# A helical minibinder for a Lactobacillales exoribonuclease

The starting design is a 63-residue minibinder that lays two of its three helices against a largely helical surface of its target, a 3'-to-5' exoribonuclease from Lactobacillales.

Target sequence, possibly a single domain: MVKEYPQLNASLLYAGIILHDLGKVIELSGALTTEYTTVGNLVGHLVLVDEEITQACLALNIEQNSEDIIVLRHMVLAHHGQLDYGSPVRPRIREAEVLHQIDNIDASMQMLTNAISKTEAGEYTERIFGLENRSFYVPRNVE

Starting binder: SLADAFRRFREQQMRVAQAILNRWLEEPADDSPSDRNLRRVALELLRRMEEKPERIIERILAQ

Modelled complex:
Amino acid sequence: MVKEYPQLNASLLYAGIILHDLGKVIELSGALTTEYTTVGNLVGHLVLVDEEITQACLALNIEQNSEDIIVLRHMVLAHHGQLDYGSPVRPRIREAEVLHQIDNIDASMQMLTNAISKTEAGEYTERIFGLENRSFYVPRNVE
Amino acid sequence: SLADAFRRFREQQMRVAQAILNRWLEEPADDSPSDRNLRRVALELLRRMEEKPERIIERILAQ
Repeated sequence: MVKEYPQLNASLLYAGIILHDLGKVIELSGALTTEYTTVGNLVGHLVLVDEEITQACLALNIEQNSEDIIVLRHMVLAHHGQLDYGSPVRPRIREAEVLHQIDNIDASMQMLTNAISKTEAGEYTERIFGLENRSFYVPRNVE
Repeated sequence: SLADAFRRFREQQMRVAQAILNRWLEEPADDSPSDRNLRRVALELLRRMEEKPERIIERILAQ
């Protein structure tokens, strides 16, 4: 993707993808760290990741209000794409829209892989809530 | 179990994030201060997200 679209800021996209994956860990923390689980449920993983960015900036003596850091924080806060999905802002830069689409593709592929694994060839999957309640046909011949 | 499933999921997410960072370190997008700062922030967050035991980041950086 980055090679196909050289106008994208690769540094920003790499950082955004990395932080997006780390945010999933914070949101889905299990029995090992009850404080993370409680804070994740009440505050939300996007805000927690944003807090970690500012703490890292302090530890590294990086100016928190520099444009590159503000834009990175936007990447994290906007990547769900809609307020209904928990993002406090919608994407306002091109790279944030790209990250949002990557997240959608990844989530869709996970839902499809799971549903297809439960479906015999030649049949339709169960309706998938996260994909507008659609069902998907599983082809018999995929050789 | 749920604990094992979460552990595997966390390990997978950390592995993917570290793989992207490793490629980025080997092939920087450019030589700008912004690229360096963003890499440093990403690396620092990986270190902070590491549970104790702290060996995961060291193994990945040795690749």

The binder's first helix runs along the target from Ser29 to Ser11, while its second reaches Glu52, Leu60 and Leu72. Every structure and binding outcome here is computed rather than measured. Each step mutates the best design so far, called the reference, and is compared with it.

## Helix 2 near the target's Ser11

After L38F, how well does the binder bind?

Better than before, the predictions say, so this becomes the reference. The binder's Leu38 rests against the target's Ser11 and Leu72. Phe38 keeps both and adds Leu12, Ala15 and Asp68, while the binder's Val41 also meets Leu72. The larger ring probably fills this partly hydrophobic site more completely.

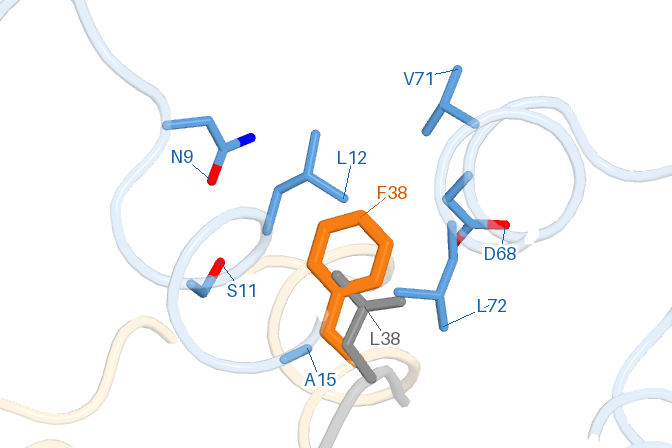
L38F, with the old side chain in gray, the new in orange, and target residues including Ser11, Leu12 and Leu72 in blue. These views use one predicted model apiece and draw its polar contacts as dashes; the text counts only contacts that most of the models share.

## Helix 1 and its surroundings

Is the Q13L variant likely to gain or lose affinity?

It is likely to lose affinity. The binder's Gln13 lies against the target's Val25, but the leucine variant cannot be placed reliably. With the target's Asp21 and Lys24 nearby, a polar tip may suit this spot.

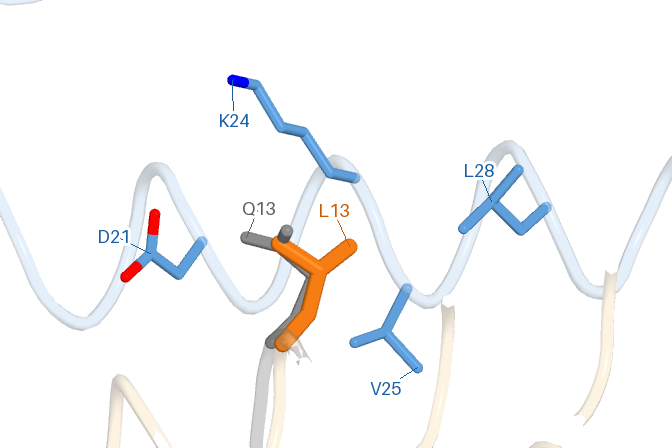
Q13L beside the target's Asp21, Lys24 and Val25.

What does A17V/I20F/R23M/W24I do to the strength of the complex?

It is predicted to weaken it greatly, leaving no dependable pose. In the reference, the binder's Ala17 meets the target's Leu22, Arg23 grazes Tyr14, and Ile20 and Trp24 both cover Tyr14 and Ile18. Reshaping this hydrophobic patch may spoil the fit, but no single mutation can be blamed.

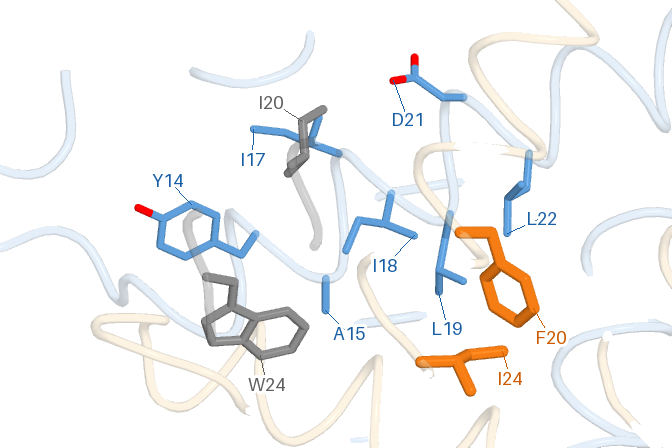
I20F and W24I laid onto the earlier design's pose, near the target's Tyr14, Ile17 and Ile18.

Would I regret ordering Q13Y/M14Y/D35H/R40I?

Probably, as computed binding gets worse and the pose becomes uncertain. The binder's Gln13 and Met14 lie by the target's Val25 and Leu22. On helix 2, Asp35 hydrogen-bonds to the target's Ser11, and Arg40 to the backbone of Leu60. Crowding or lost hydrogen bonds could each contribute.

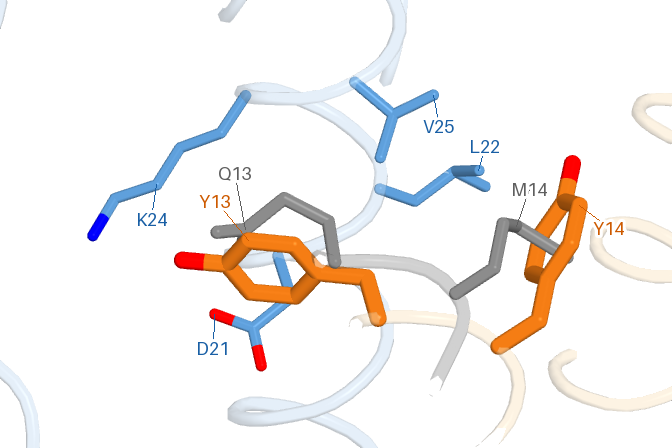
Q13Y and M14Y near the target's Leu22, Lys24 and Val25.

## Side chains along both helices

Does F38N make the binder less sticky toward the target?

Yes, far less sticky in the model, which finds no convincing placement. The binder's Phe38 nestles among the target's Leu12, Ala15 and Leu72, and a small, polar asparagine presumably cannot replace that hydrophobic surface.

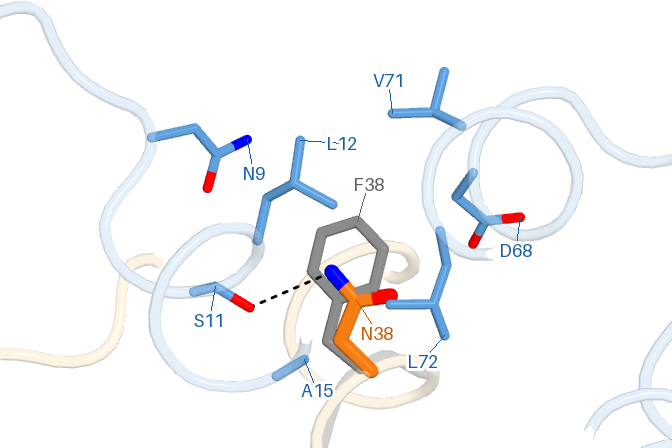
F38N among the target's Ser11, Leu12, Asp68 and Leu72.

Is R48G good or bad news for binding?

Bad news: predicted binding suffers, and the pose is unresolved. The binder's Arg48 forms a salt bridge with the target's Glu52. Glycine removes the whole side chain and is a poor helix former, so the cause could lie at the interface or within helix 2.

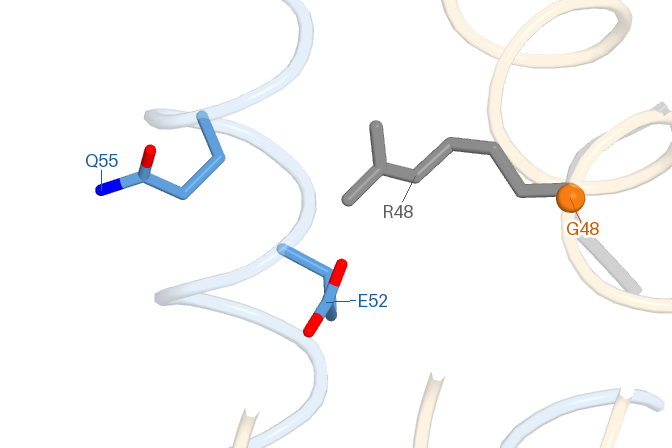
R48G opposite the target's Glu52 and Gln55.

After R40I alone, how well does the binder bind?

Probably less well, and no clear pose emerges. The binder's Arg40 lies along the target's Leu60 and Ile62 while hydrogen-bonding to the Leu60 backbone. Isoleucine has neither that reach nor a side-chain donor, which may explain the loss.

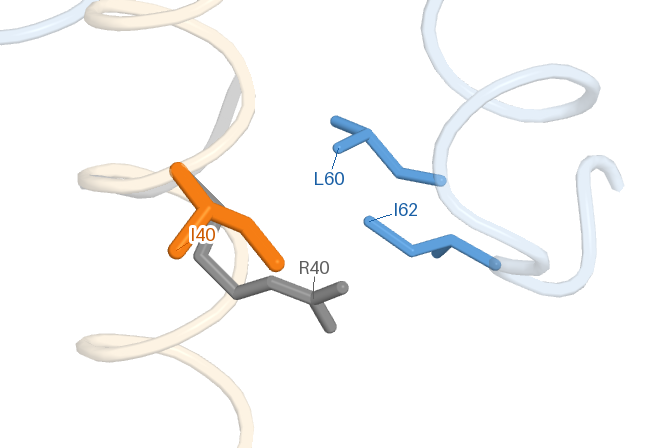
R40I beside the target's Leu60 and Ile62.

Should the F38D variant gain or lose affinity?

It is expected to lose a great deal, and cannot be docked with confidence. Aspartate removes the binder's ring from the target's Leu12 and Leu72 and would bring a negative charge near Asp68. Since neutral asparagine also fares very poorly, lost hydrophobic bulk is the likelier common cause.

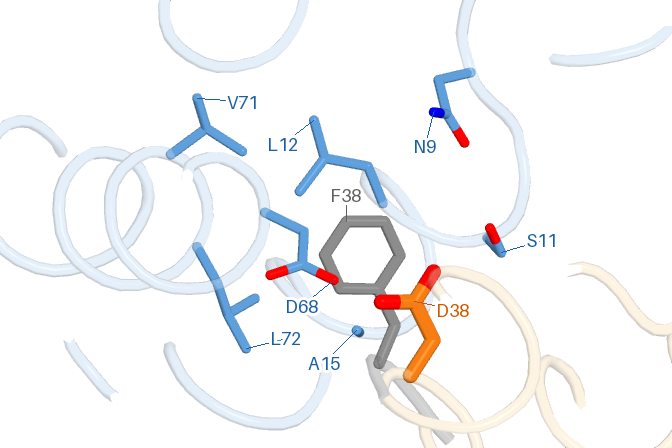
F38D laid onto the earlier design's pose, among the target's Leu12, Asp68 and Leu72.

What does V16P do to the strength of the complex?

It weakens the modelled complex and leaves its geometry in doubt. The binder's Val16 only brushes the target's Asp21, so lost contact explains little. Proline lacks the backbone NH that a helix needs and probably distorts helix 1.

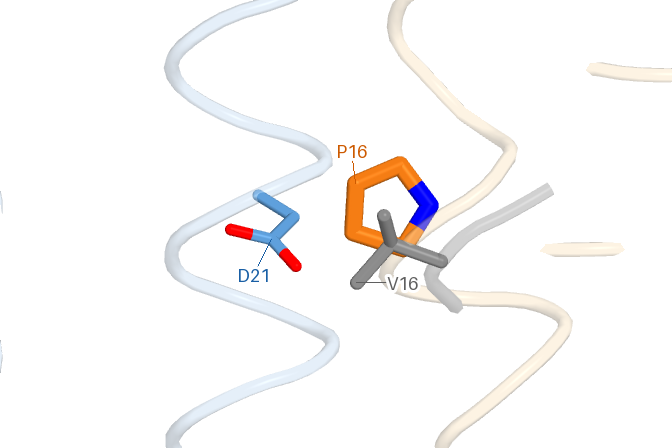
V16P near the target's Asp21.

Is R48L an order I would regret?

Not really: predicted binding is about unchanged, and the reference stays. The binder's Leu48 gives up the salt bridge and just skims the target's Glu52. The bridge thus seems dispensable, and glycine's cost more plausibly reflects a floppier helix or the absence of any side chain.

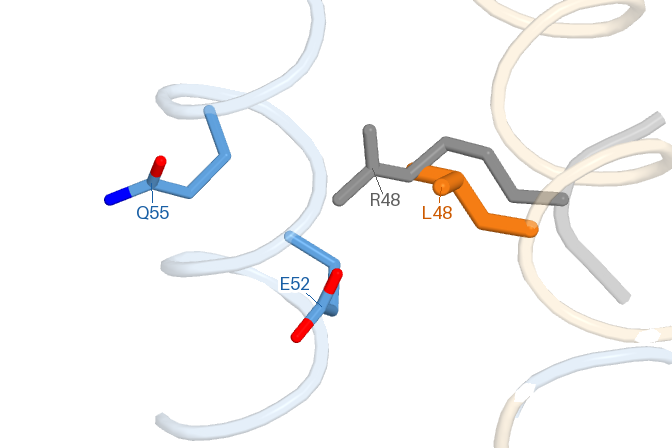
R48L opposite the target's Glu52 and Gln55.

Does V41F leave the binder less sticky?

Yes, according to the prediction, which settles on no firm pose. The binder's Val41 touches the target's Leu72, with Ile53, Ala56 and Leu60 close by. The surroundings are hydrophobic, but there may be too little room for a ring.

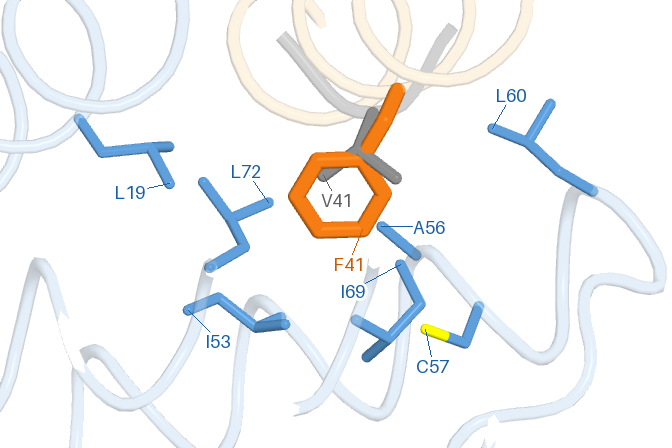
V41F among the target's Ile53, Ala56, Leu60 and Leu72.

Is R23M/D35T/R40Y good or bad news?

Bad news, as computed binding falls and the placement is unreliable. The binder's Arg23 lightly touches the target's Tyr14, while Asp35 and Arg40 hydrogen-bond to Ser11 and Leu60. Given R40I, losing Arg40 is a suspect, though this step cannot separate the mutations.

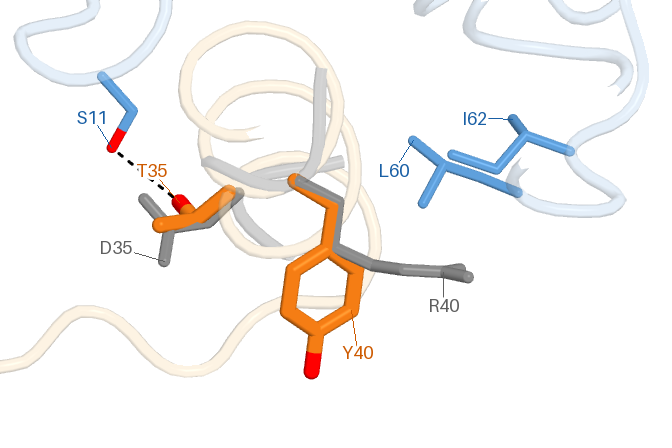
R40Y and D35T with the target's Ser11, Leu60 and Ile62.

After D35T alone, how well does the binder bind?

Probably better, and it becomes the reference. The binder's Thr35 touches and hydrogen-bonds to the target's Ser11, just as Asp35 does, while Arg48 loses its salt bridge to the target's Glu52. These contacts do not explain the gain, though a neutral hydroxyl may be easier to bury than a carboxylate. The previous step's loss now points toward R23M, R40Y or the combination.

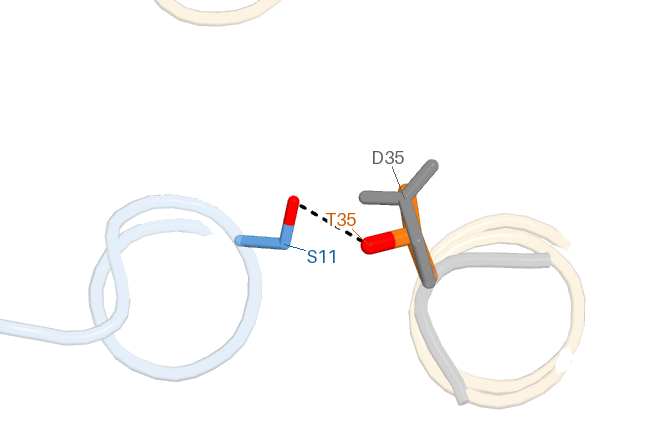
D35T beside the target's Ser11.

## Across the binding face

Is W24V/M49W/I56Q likely to gain or lose affinity?

It is likely to lose heavily, with no trustworthy pose. The binder's Trp24 spans the target's Ser11, Tyr14, Ala15 and Ile18, Met49 sits among Leu22, Val25 and Ile26, and Ile56 in helix 3 makes no lasting target contact. Both steps that shrink Trp24 fare very poorly, but neither isolates it.

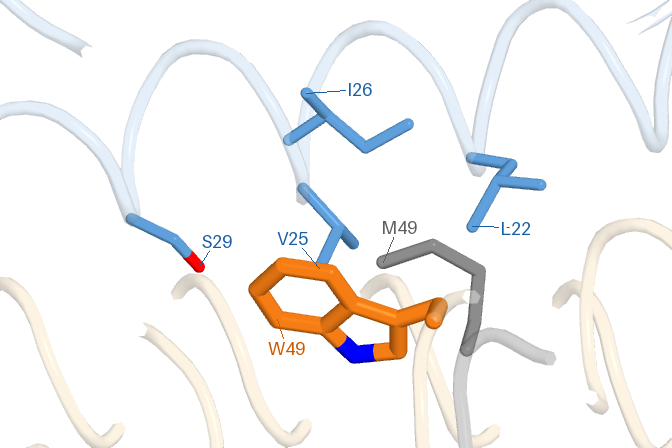
M49W among the target's Leu22, Val25 and Ile26.

What does F6R/I20T/P28V do to the strength of the complex?

It strengthens the predicted complex, and all three mutations carry forward. The binder's Arg6 keeps the target's Leu32 but gives up Phe6's contacts with Val25, Leu28 and Ser29. Thr20 retains Ile20's partners, Tyr14, Ile17 and Ile18. In the loop, Val28 reaches the target's Tyr14, where Pro28 has no steady contact.

Elsewhere, the binder's Trp24 gains a hydrogen bond to the target's Ser11 and Phe38 reaches Val71, while Ala17 slips off Leu22. The gain may come from this resettling, but belongs to the set as a whole.

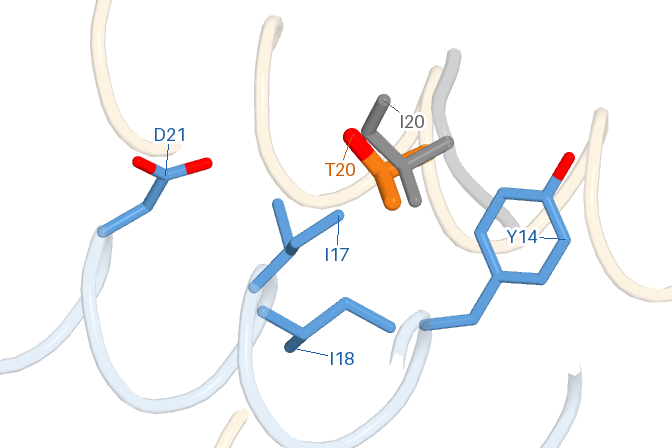
I20T beside the target's Tyr14, Ile17 and Ile18.

Would I regret ordering F9R/R10L/M14I/L45M?

No, modelled binding improves, making this the reference. The binder's Arg9 keeps Phe9's contact with the target's Leu28. Leu10 extends Arg10's contact with Val25 to Leu28 and Ser29, plausibly suiting that hydrophobic stretch. Ile14 only grazes Val25, whereas Met14 rests on Leu22. Met45 adds Ala56 to Leu45's partners, Leu19, Glu52 and Ile53.

The binder's Arg7, Gln13 and Ala17 also pick up the target's Leu32, Lys24 and Leu22, respectively, while Leu46 leaves Ile18. No one mutation can claim the credit.

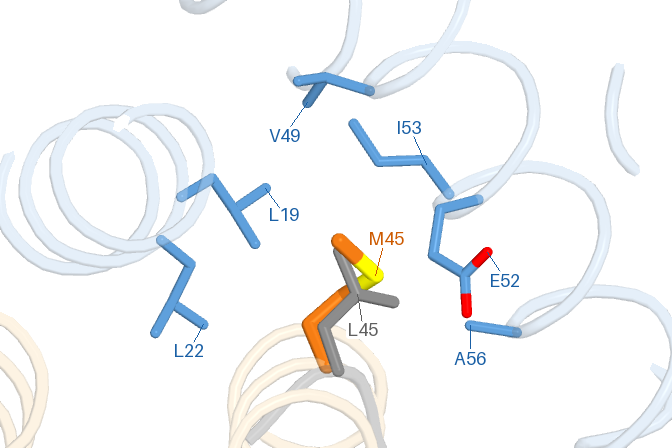
L45M among the target's Leu19, Glu52, Ile53 and Ala56.

Does M45L make the binder less sticky?

No, it is predicted to be about equally sticky, so Met45 stays. The binder's Leu45 keeps the target's Leu19, Glu52 and Ile53, though both it and Arg48 lose Ala56. The previous gain therefore probably comes from the helix 1 mutations.

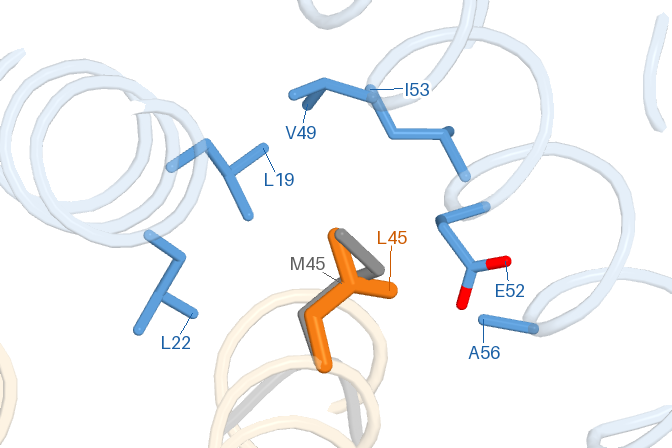
M45L among the target's Leu19, Ile53 and Ala56.

## What the target wants

The best design combines L38F, D35T, F6R/I20T/P28V and F9R/R10L/M14I/L45M, and is predicted to bind far better than the start.

Final binder: SLADARRRRLEQQIRVAQATLNRWLEEVADDSPSTRNFRRVALEMLRRMEEKPERIIERILAQ

Its confidently modelled interface includes the Arg48 salt bridge again. Helix 3 now contributes too, with the binder's Ile57, Ile60 and Leu61 meeting the target's Tyr36, Ile26 and Val39, respectively.

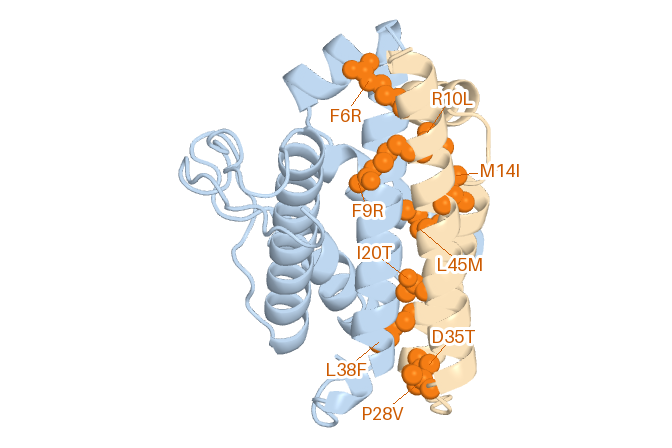
The whole final complex, with the target in pale blue, the binder in pale orange, and side chains that differ from the start as orange spheres.

The predictions favor a large hydrophobic ring at binder position 38, against the target's Leu12 and Leu72, beside a compact Val41. They favor Thr35 for hydrogen bonding to the target's Ser11, Arg40 for reaching the Leu60 backbone, and glutamine over leucine at binder position 13. Position 45 accepts leucine or methionine, and position 48 arginine or leucine.

Less certainly, because they change only in groups, the predictions favor binder Trp24 and Val28 against the target's Tyr14, and Leu10 and Met49 around its Val25. They disfavor small polar residues at binder position 38, a ring at 41, and proline or glycine at helical positions 16 and 48, respectively.